The target is a bacterial peptidase A2 domain-containing protein.

Target sequence: MKISVPFKKLGPDDIQRPWLPVTIINPHAGKKIKILGLIDTGADECALPSYYASILGHSLKSGFKKVINTGNGRTIAYSHTVKIIVGNFVIQKTLIDFMPKLSVPLLGMKSFLANFVLTIDYRRQILTLRK

Starting nanobody, numbered sequentially along the chain: QVQLQESGGGLVQAGGSLRLSCAASGTTVRGKVVGWYRQAPGKEREFVAAITIPRINVYADSVKGRFTISRDNAKNTVYLQMNSLKPEDTAVYYCAVKVPPPGSPLGDDYWGQGTQVTVSS

Co-folded model of the target and the binder:
Amino acid sequence: MKISVPFKKLGPDDIQRPWLPVTIINPHAGKKIKILGLIDTGADECALPSYYASILGHSLKSGFKKVINTGNGRTIAYSHTVKIIVGNFVIQKTLIDFMPKLSVPLLGMKSFLANFVLTIDYRRQILTLRK
Amino acid sequence: QVQLQESGGGLVQAGGSLRLSCAASGTTVRGKVVGWYRQAPGKEREFVAAITIPRINVYADSVKGRFTISRDNAKNTVYLQMNSLKPEDTAVYYCAVKVPPPGSPLGDDYWGQGTQVTVSS
């Protein structure tokens, strides 16, 4: 399986970045949403802004609470089980973090990127995932 | 200091429409996560709508198709157009802006004081 997408610019004053469309599914409620996630090899886990928990039918605070240390201090995350779809590839029953203070969806290592050979070609502005 | 002021609430009959406004000062709304939440008496505050960083508007299931969030960057104002209002939409509506420090994806939420919306049958 191979997926290649061009980088995207989300506003006239922004730079081109490796955004990837993925579908996130709550396996219990069956609710789903398609998002653009930023590829982030520096993130241990995938993370979503916390309002996505409500949309997916997760009770945010019923997830596993953890404290994440960042360069700007500590923040709270609540982990919930999801299914992730990218192209025709399915990641079953993985934990991702929902974070009240987070502004952008992040696609991190353990729950997502570790499934693939990732290529970021900045000069051509193409990201590629290959199995 | 970041300040948000909601306006446009009021009493309206079921099936009617209202437009809420949220004027911001001390920060810009451009390029930020902005949203609307609501709280009915005796209930927890619940998510209504947001404009996200990838610029995809997201809505709670209970309002999808009836409510539209928008933003006017020149007026530094966030709007919620509410159509086909129902009695269960009765609540205090709060606007919120997430304001991160420069270079951070993590930001504090700033809230307005709220505006009452009452939908009679």

All structures and binding effects here are computed estimates, untested by experiment.

## Candidate 1

Our first reference is the starting nanobody, and with I56E, K98L and P105G, predicted affinity falls far below it. In CDR3, K98 hydrogen-bonds to the backbone of target P100, which leucine cannot do. Glycine gives up P105's hydrogen bonds to target S103, while position 56 only grazes the target either way. The binder shifts, plausibly because CDR3 loses its anchors.

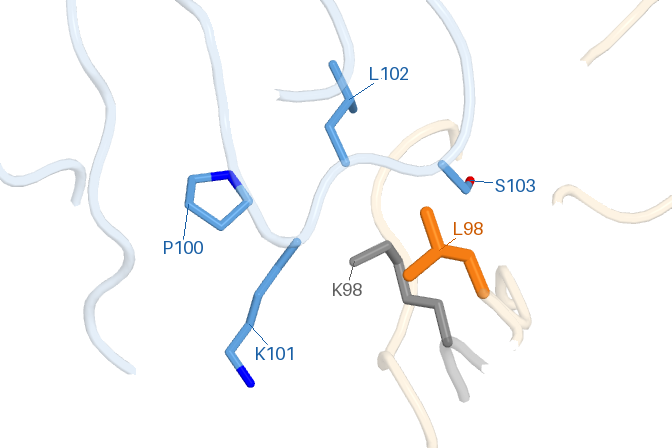
K98L beside target P100, K101, L102 and S103, with the old side chain gray, the new one orange and target residues blue. Throughout, dashed lines are the polar contacts of just the one model drawn; the text follows the consensus of the predictions, so the two can differ.

## Candidate 2

Introduce R30K, T52I and K98S, and you get a steep decline in predicted binding. No reliable pose emerges, so we have no new contacts to read. Serine is probably too short for K98's hydrogen bond, but disturbing T52, which rests on target Y51, could matter too.

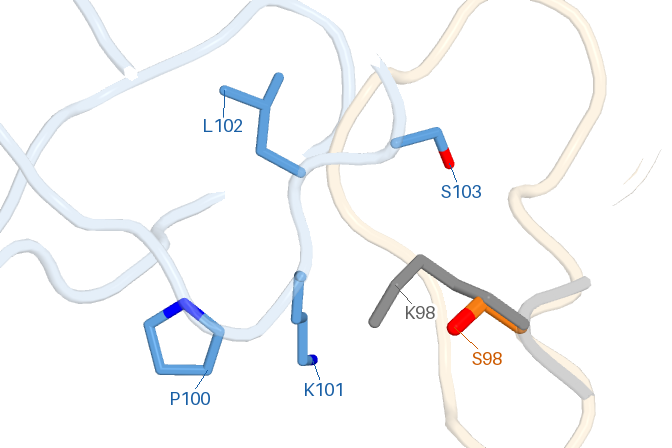
K98S, overlaid on the reference pose, near target P100, K101, L102 and S103.

## Candidate 3

With R30H, T52V and P54M, modeled binding appears greatly diminished. In CDR2, T52 lies against target Y51, and P54 against target W19, L36 and P105. Losing a hydroxyl and a rigid ring may unsettle that loop, but the pose is too uncertain to tell.

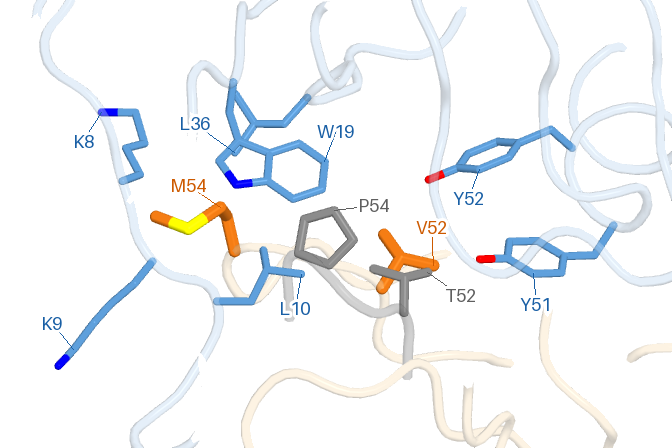
P54M and T52V near target L10, W19, L36, Y51 and Y52.

## Candidate 4

Computationally, the binder carrying K98L and G107F binds far less favorably than the reference. Again we have no trustworthy pose. Leucine removes the lysine's hydrogen-bond donor, and phenylalanine may crowd the spot where G107 pairs with the backbone of target K101.

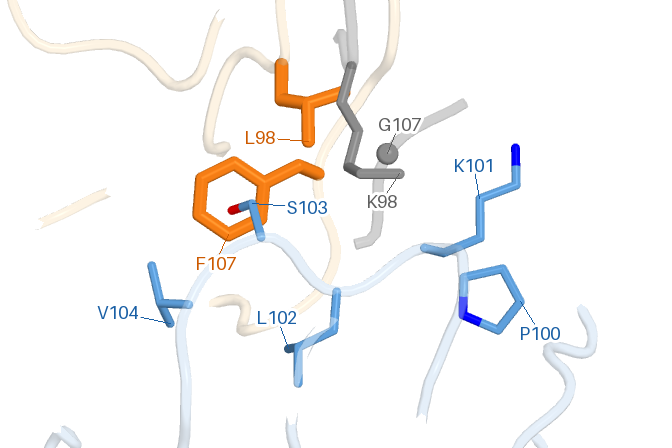
K98L and G107F near target P100, K101, L102 and S103.

## Candidate 5

For the binder carrying P105I, L106Q and G107R, predicted association is strongly disfavored. The original residues run along target K101 to S103, combining backbone hydrogen bonds with nonpolar packing. Replacing them all may disrupt that fit, although the variant cannot be placed with confidence.

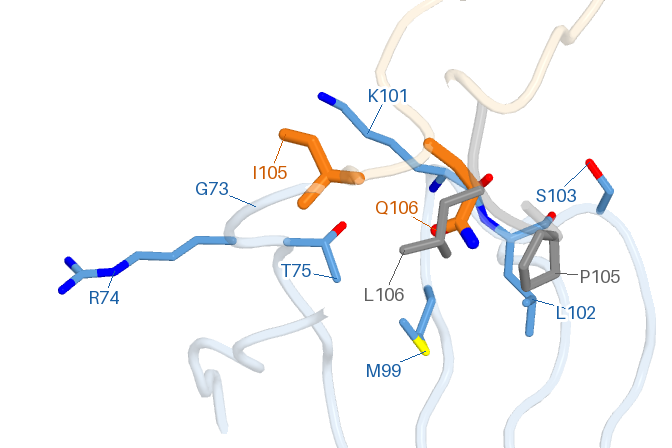
L106Q and P105I, overlaid on the reference pose, near target T75, M99, K101, L102 and S103.

## Candidate 6

The affinity prediction for P105F with L106I is an improvement over the reference. Proline sits on target L102, whereas phenylalanine reaches target L38 and V104 and keeps the hydrogen bonds to S103. Isoleucine holds target K101 and L102 but lets go of T70 and T75. Burying the aromatic ring is a likely benefit, and we carry both changes forward.

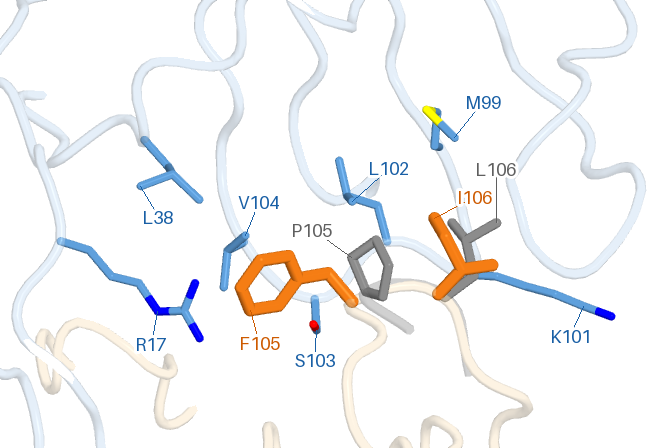
P105F and L106I among target R17, L38, K101, L102, S103 and V104.

## Candidate 7

Make I106Q and D108V, and predicted binding drops sharply. Glutamine touches the same target residues as isoleucine, K101 and L102, but brings a polar amide to a greasy contact. Valine abandons D108's salt bridge with target K101. Either could be costly.

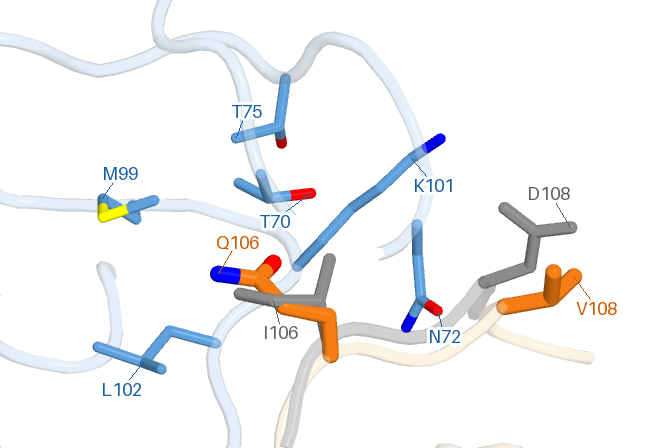
I106Q and D108V near target T70, T75, K101 and L102.

## Candidate 8

In the presence of P54E, V58L and D108E, modeled binding appears enhanced. Glutamate 54 keeps proline's contact with target L36, trades L10 for P105 and adds a hydrogen bond to target Y52. Leucine 58 extends valine's packing on target Y51 and I55 to Y52 as well. The longer E108 retains the salt bridge to target K101 and also lies against it. We cannot divide the credit, and all three enter the reference.

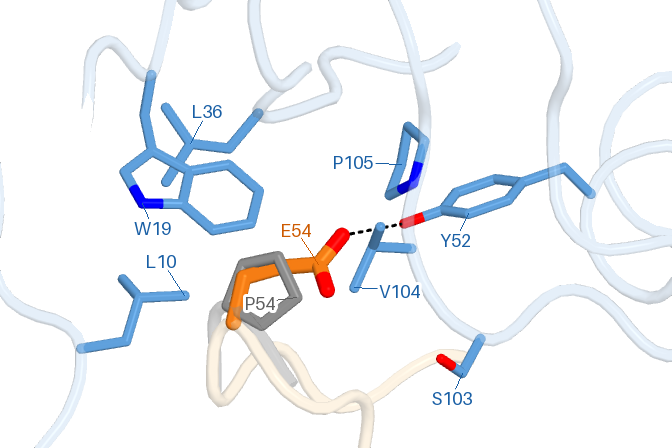
P54E among target L10, W19, L36, Y52 and P105.

## Candidate 9

The binder carrying P101L and I106L is computed to bind comparably to the reference. Leucine 101 settles on target N72, which proline only brushes, and leucine 106 regains target T70 and T75. Meanwhile, binder R30 loses a salt bridge to target D13. Gains and losses may cancel, and we keep the reference.

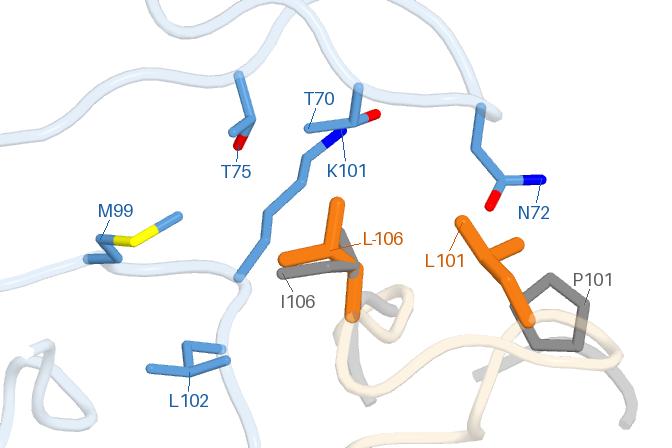
I106L and P101L near target T70, N72, T75, K101 and L102.

## Candidate 10

With I53V, F105Y and I106V, predicted association is on par with the reference. Valine 53 adds target S103 to its V104 contact, tyrosine keeps phenylalanine's contacts and adds target L106, and valine 106 exchanges target L102 for T75. These conservative changes seem tolerated, but none is adopted.

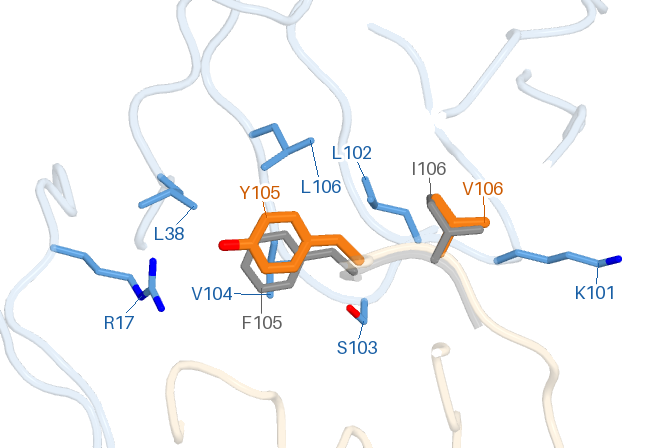
F105Y and I106V near target R17, L38, K101, L102, V104 and L106.

## Candidate 11

For R55Y, L58Y and F105Q, the affinity estimate is a large decline. Glutamine preserves the hydrogen bonds to target S103 but loses the ring's contact with L38. Tyrosine 55 replaces arginine's hydrogen bond to the target L10 backbone with packing. Tyrosine 58 gains hydrogen bonds to target K34 and Y52 but leaves Y51. Those new bonds apparently cannot offset the losses.

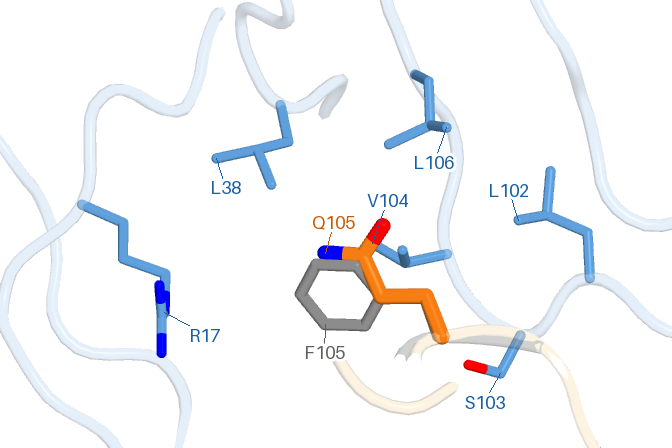
F105Q near target R17, L38, S103 and V104.

## Candidate 12

Introduce I56E, F105Y and D109V, and you get better predicted binding. Tyrosine keeps the packing on target L38 and V104, and its hydroxyl reaches target R17. Valine 109 rests on target K101, where aspartate merely grazes P100. Position 56 has no lasting contact before or after. Elsewhere, binder R55 switches from the backbone of target L10 to that of K34, and binder K98 gains a hydrogen bond to the target L102 backbone.

F105Y also appears in candidate 10, without the R17 bond or a net gain, so we cannot credit it alone. All three changes join the reference.

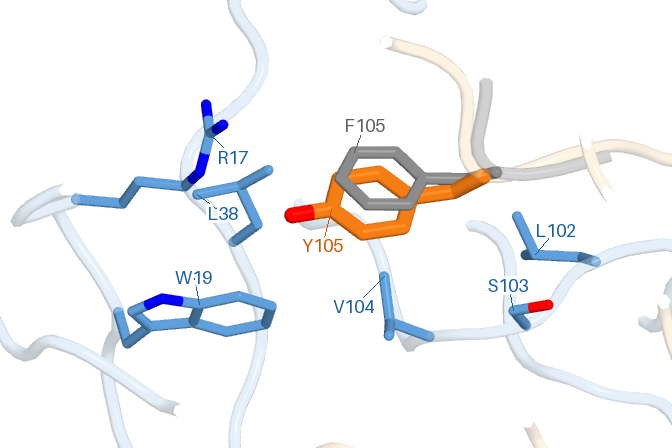
F105Y among target R17, W19, L38, S103 and V104.

## Candidate 13

With E54R, Y105M and E108N, modeled binding appears much weaker. Arginine reaches the backbone of target K9 but gives up the hydrogen bond to Y52. Methionine loses target R17 and L38, and asparagine reduces the salt bridge with target K101 to a hydrogen bond. The losses probably add up.

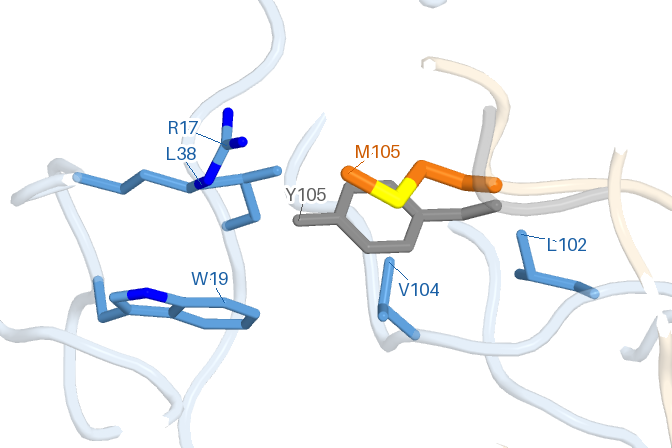
Y105M near target R17, W19, L38 and V104.

## Candidate 14

Computationally, the binder carrying E54L and Y105V binds less favorably than the reference. Leucine packs on target L10 and L36 but cannot hydrogen-bond to Y52. Valine keeps the backbone pairing with target S103, yet falls short of R17 and L38. Nonpolar character alone seems insufficient at this pair of positions.

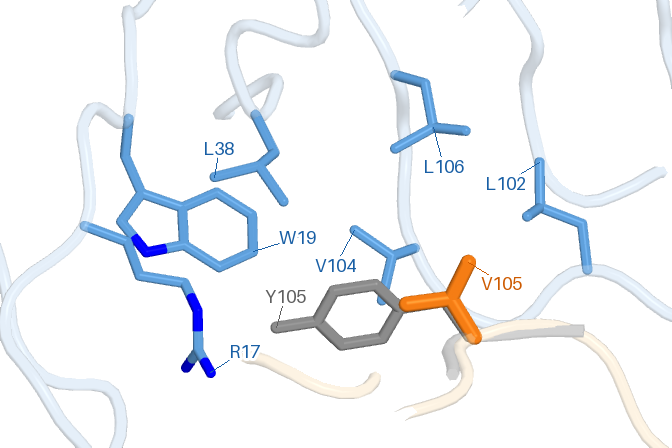
Y105V near target R17, L38, L102 and V104.

## Candidate 15

For Y105W with E108D, predicted association matches the reference. Tryptophan forgoes the hydrogen bond to target R17 and instead packs against R17 and W19, still covering L38 and V104. Aspartate maintains the salt bridge to target K101. This suggests that a ring at 105 and a negative charge at 108 matter more than the exact residues. The reference stays.

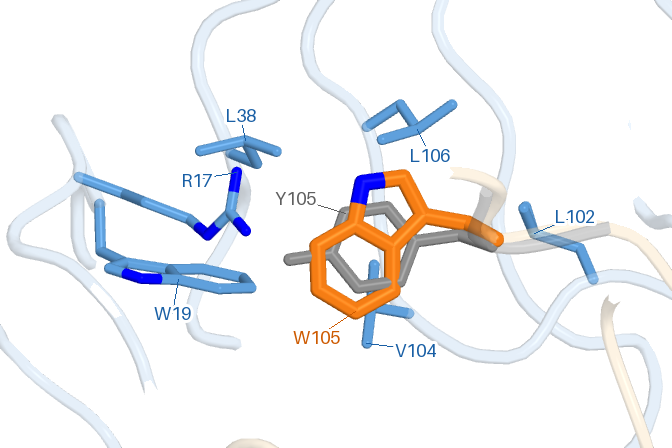
Y105W among target R17, W19, L38 and V104.

## Candidate 16

The affinity prediction for R55K, Y105D and I106V is far below the reference. Aspartate loses target R17 and L38 and puts a charge beside nonpolar V104. Lysine bonds to the backbone of target L10 instead of K34, and valine 106 sheds target T70 and M99. Since candidate 10 tolerates that valine, suspicion falls more on the other changes.

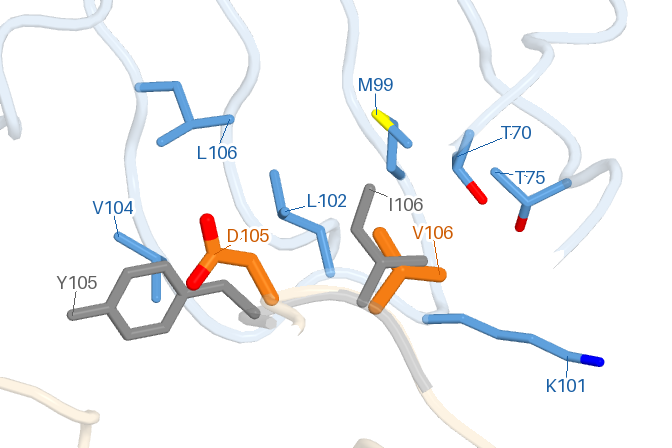
I106V and Y105D near target T70, T75, M99, K101, L102 and V104.

## Candidate 17

Bring in R55G, K98R and G107N, and predicted binding falls steeply. Arginine 98 keeps lysine's backbone hydrogen bonds, and asparagine 107 adds bonds to target K101 and S103. But glycine erases R55's contacts with target I33, K34 and Y52. Binder E54 also loses its bond to target Y52, and binder Y105 its backbone pairing with S103. The changes seem to disturb their neighbors in both loops.

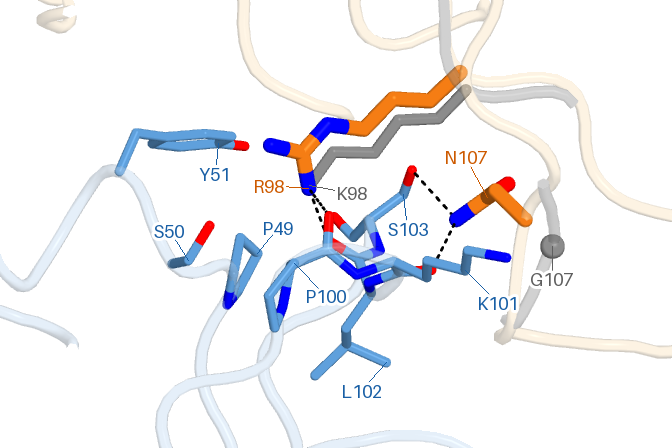
K98R and G107N near target Y51, P100, K101, L102 and S103.

## Candidate 18

In the presence of R55Y and I106F, modeled binding appears diminished. Tyrosine only skims target K34 and Y52, losing arginine's hydrogen bond to the K34 backbone. Phenylalanine keeps most of isoleucine's packing but leaves target K101. Either loss could contribute.

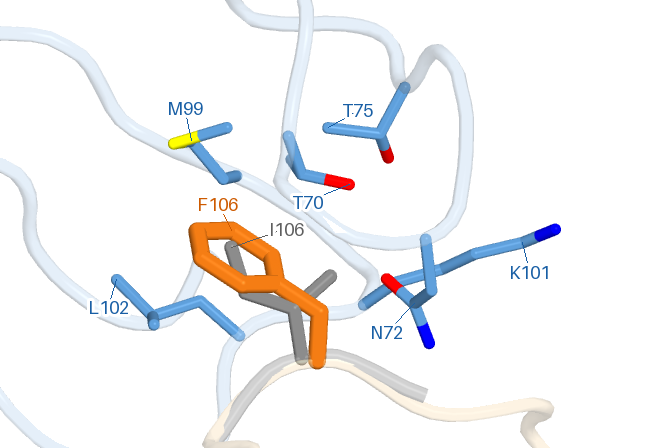
I106F near target T70, T75, M99, K101 and L102.

## What this target wants

The best design overall is candidate 12, which carries P54E, I56E, V58L, P105Y, L106I, D108E and D109V. It is predicted to bind far better than the starting nanobody, with a confidently modeled interface.

Final sequence: QVQLQESGGGLVQAGGSLRLSCAASGTTVRGKVVGWYRQAPGKEREFVAAITIERENLYADSVKGRFTISRDNAKNTVYLQMNSLKPEDTAVYYCAVKVPPPGSYIGEVYWGQGTQVTVSS

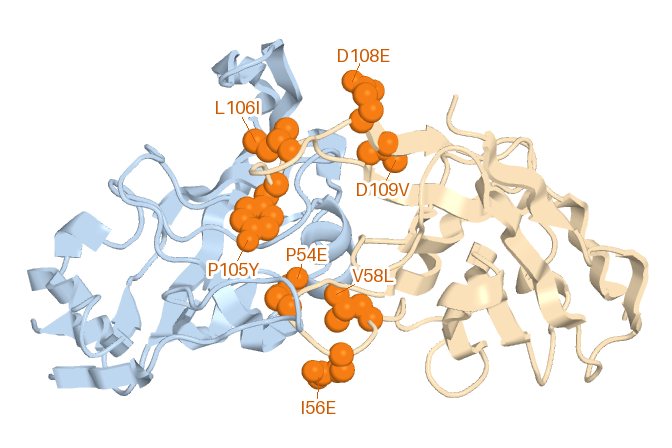
The whole final complex, with the target pale blue, the binder pale orange and side chains that differ from the start as orange spheres.

Because the changes come in groups, our lessons about single positions are inferences. In CDR3, the predictions favor an aromatic residue at 105, covering target L38 and V104 while its backbone pairs with S103. They favor an aliphatic residue at 106 against target K101 and its neighbors, and an acid at 108 for the K101 salt bridge. K98 and G107 hydrogen-bond to the target backbone, and every candidate replacing either fares much worse in the models.

In CDR2, the predictions favor glutamate at 54, bonded to target Y52, arginine at 55, reaching the target backbone, and leucine at 58, against target Y51 and Y52. Binder V33, F47, A50 and T52 also surround target Y51, while framework D61 pairs with target K31.

The predictions argue against trading the ring at 105 for a small, flexible or polar side chain, putting glutamine at 106, neutralizing 108 or replacing R55. Extra contacts count for little in these models when they come at the expense of those anchors.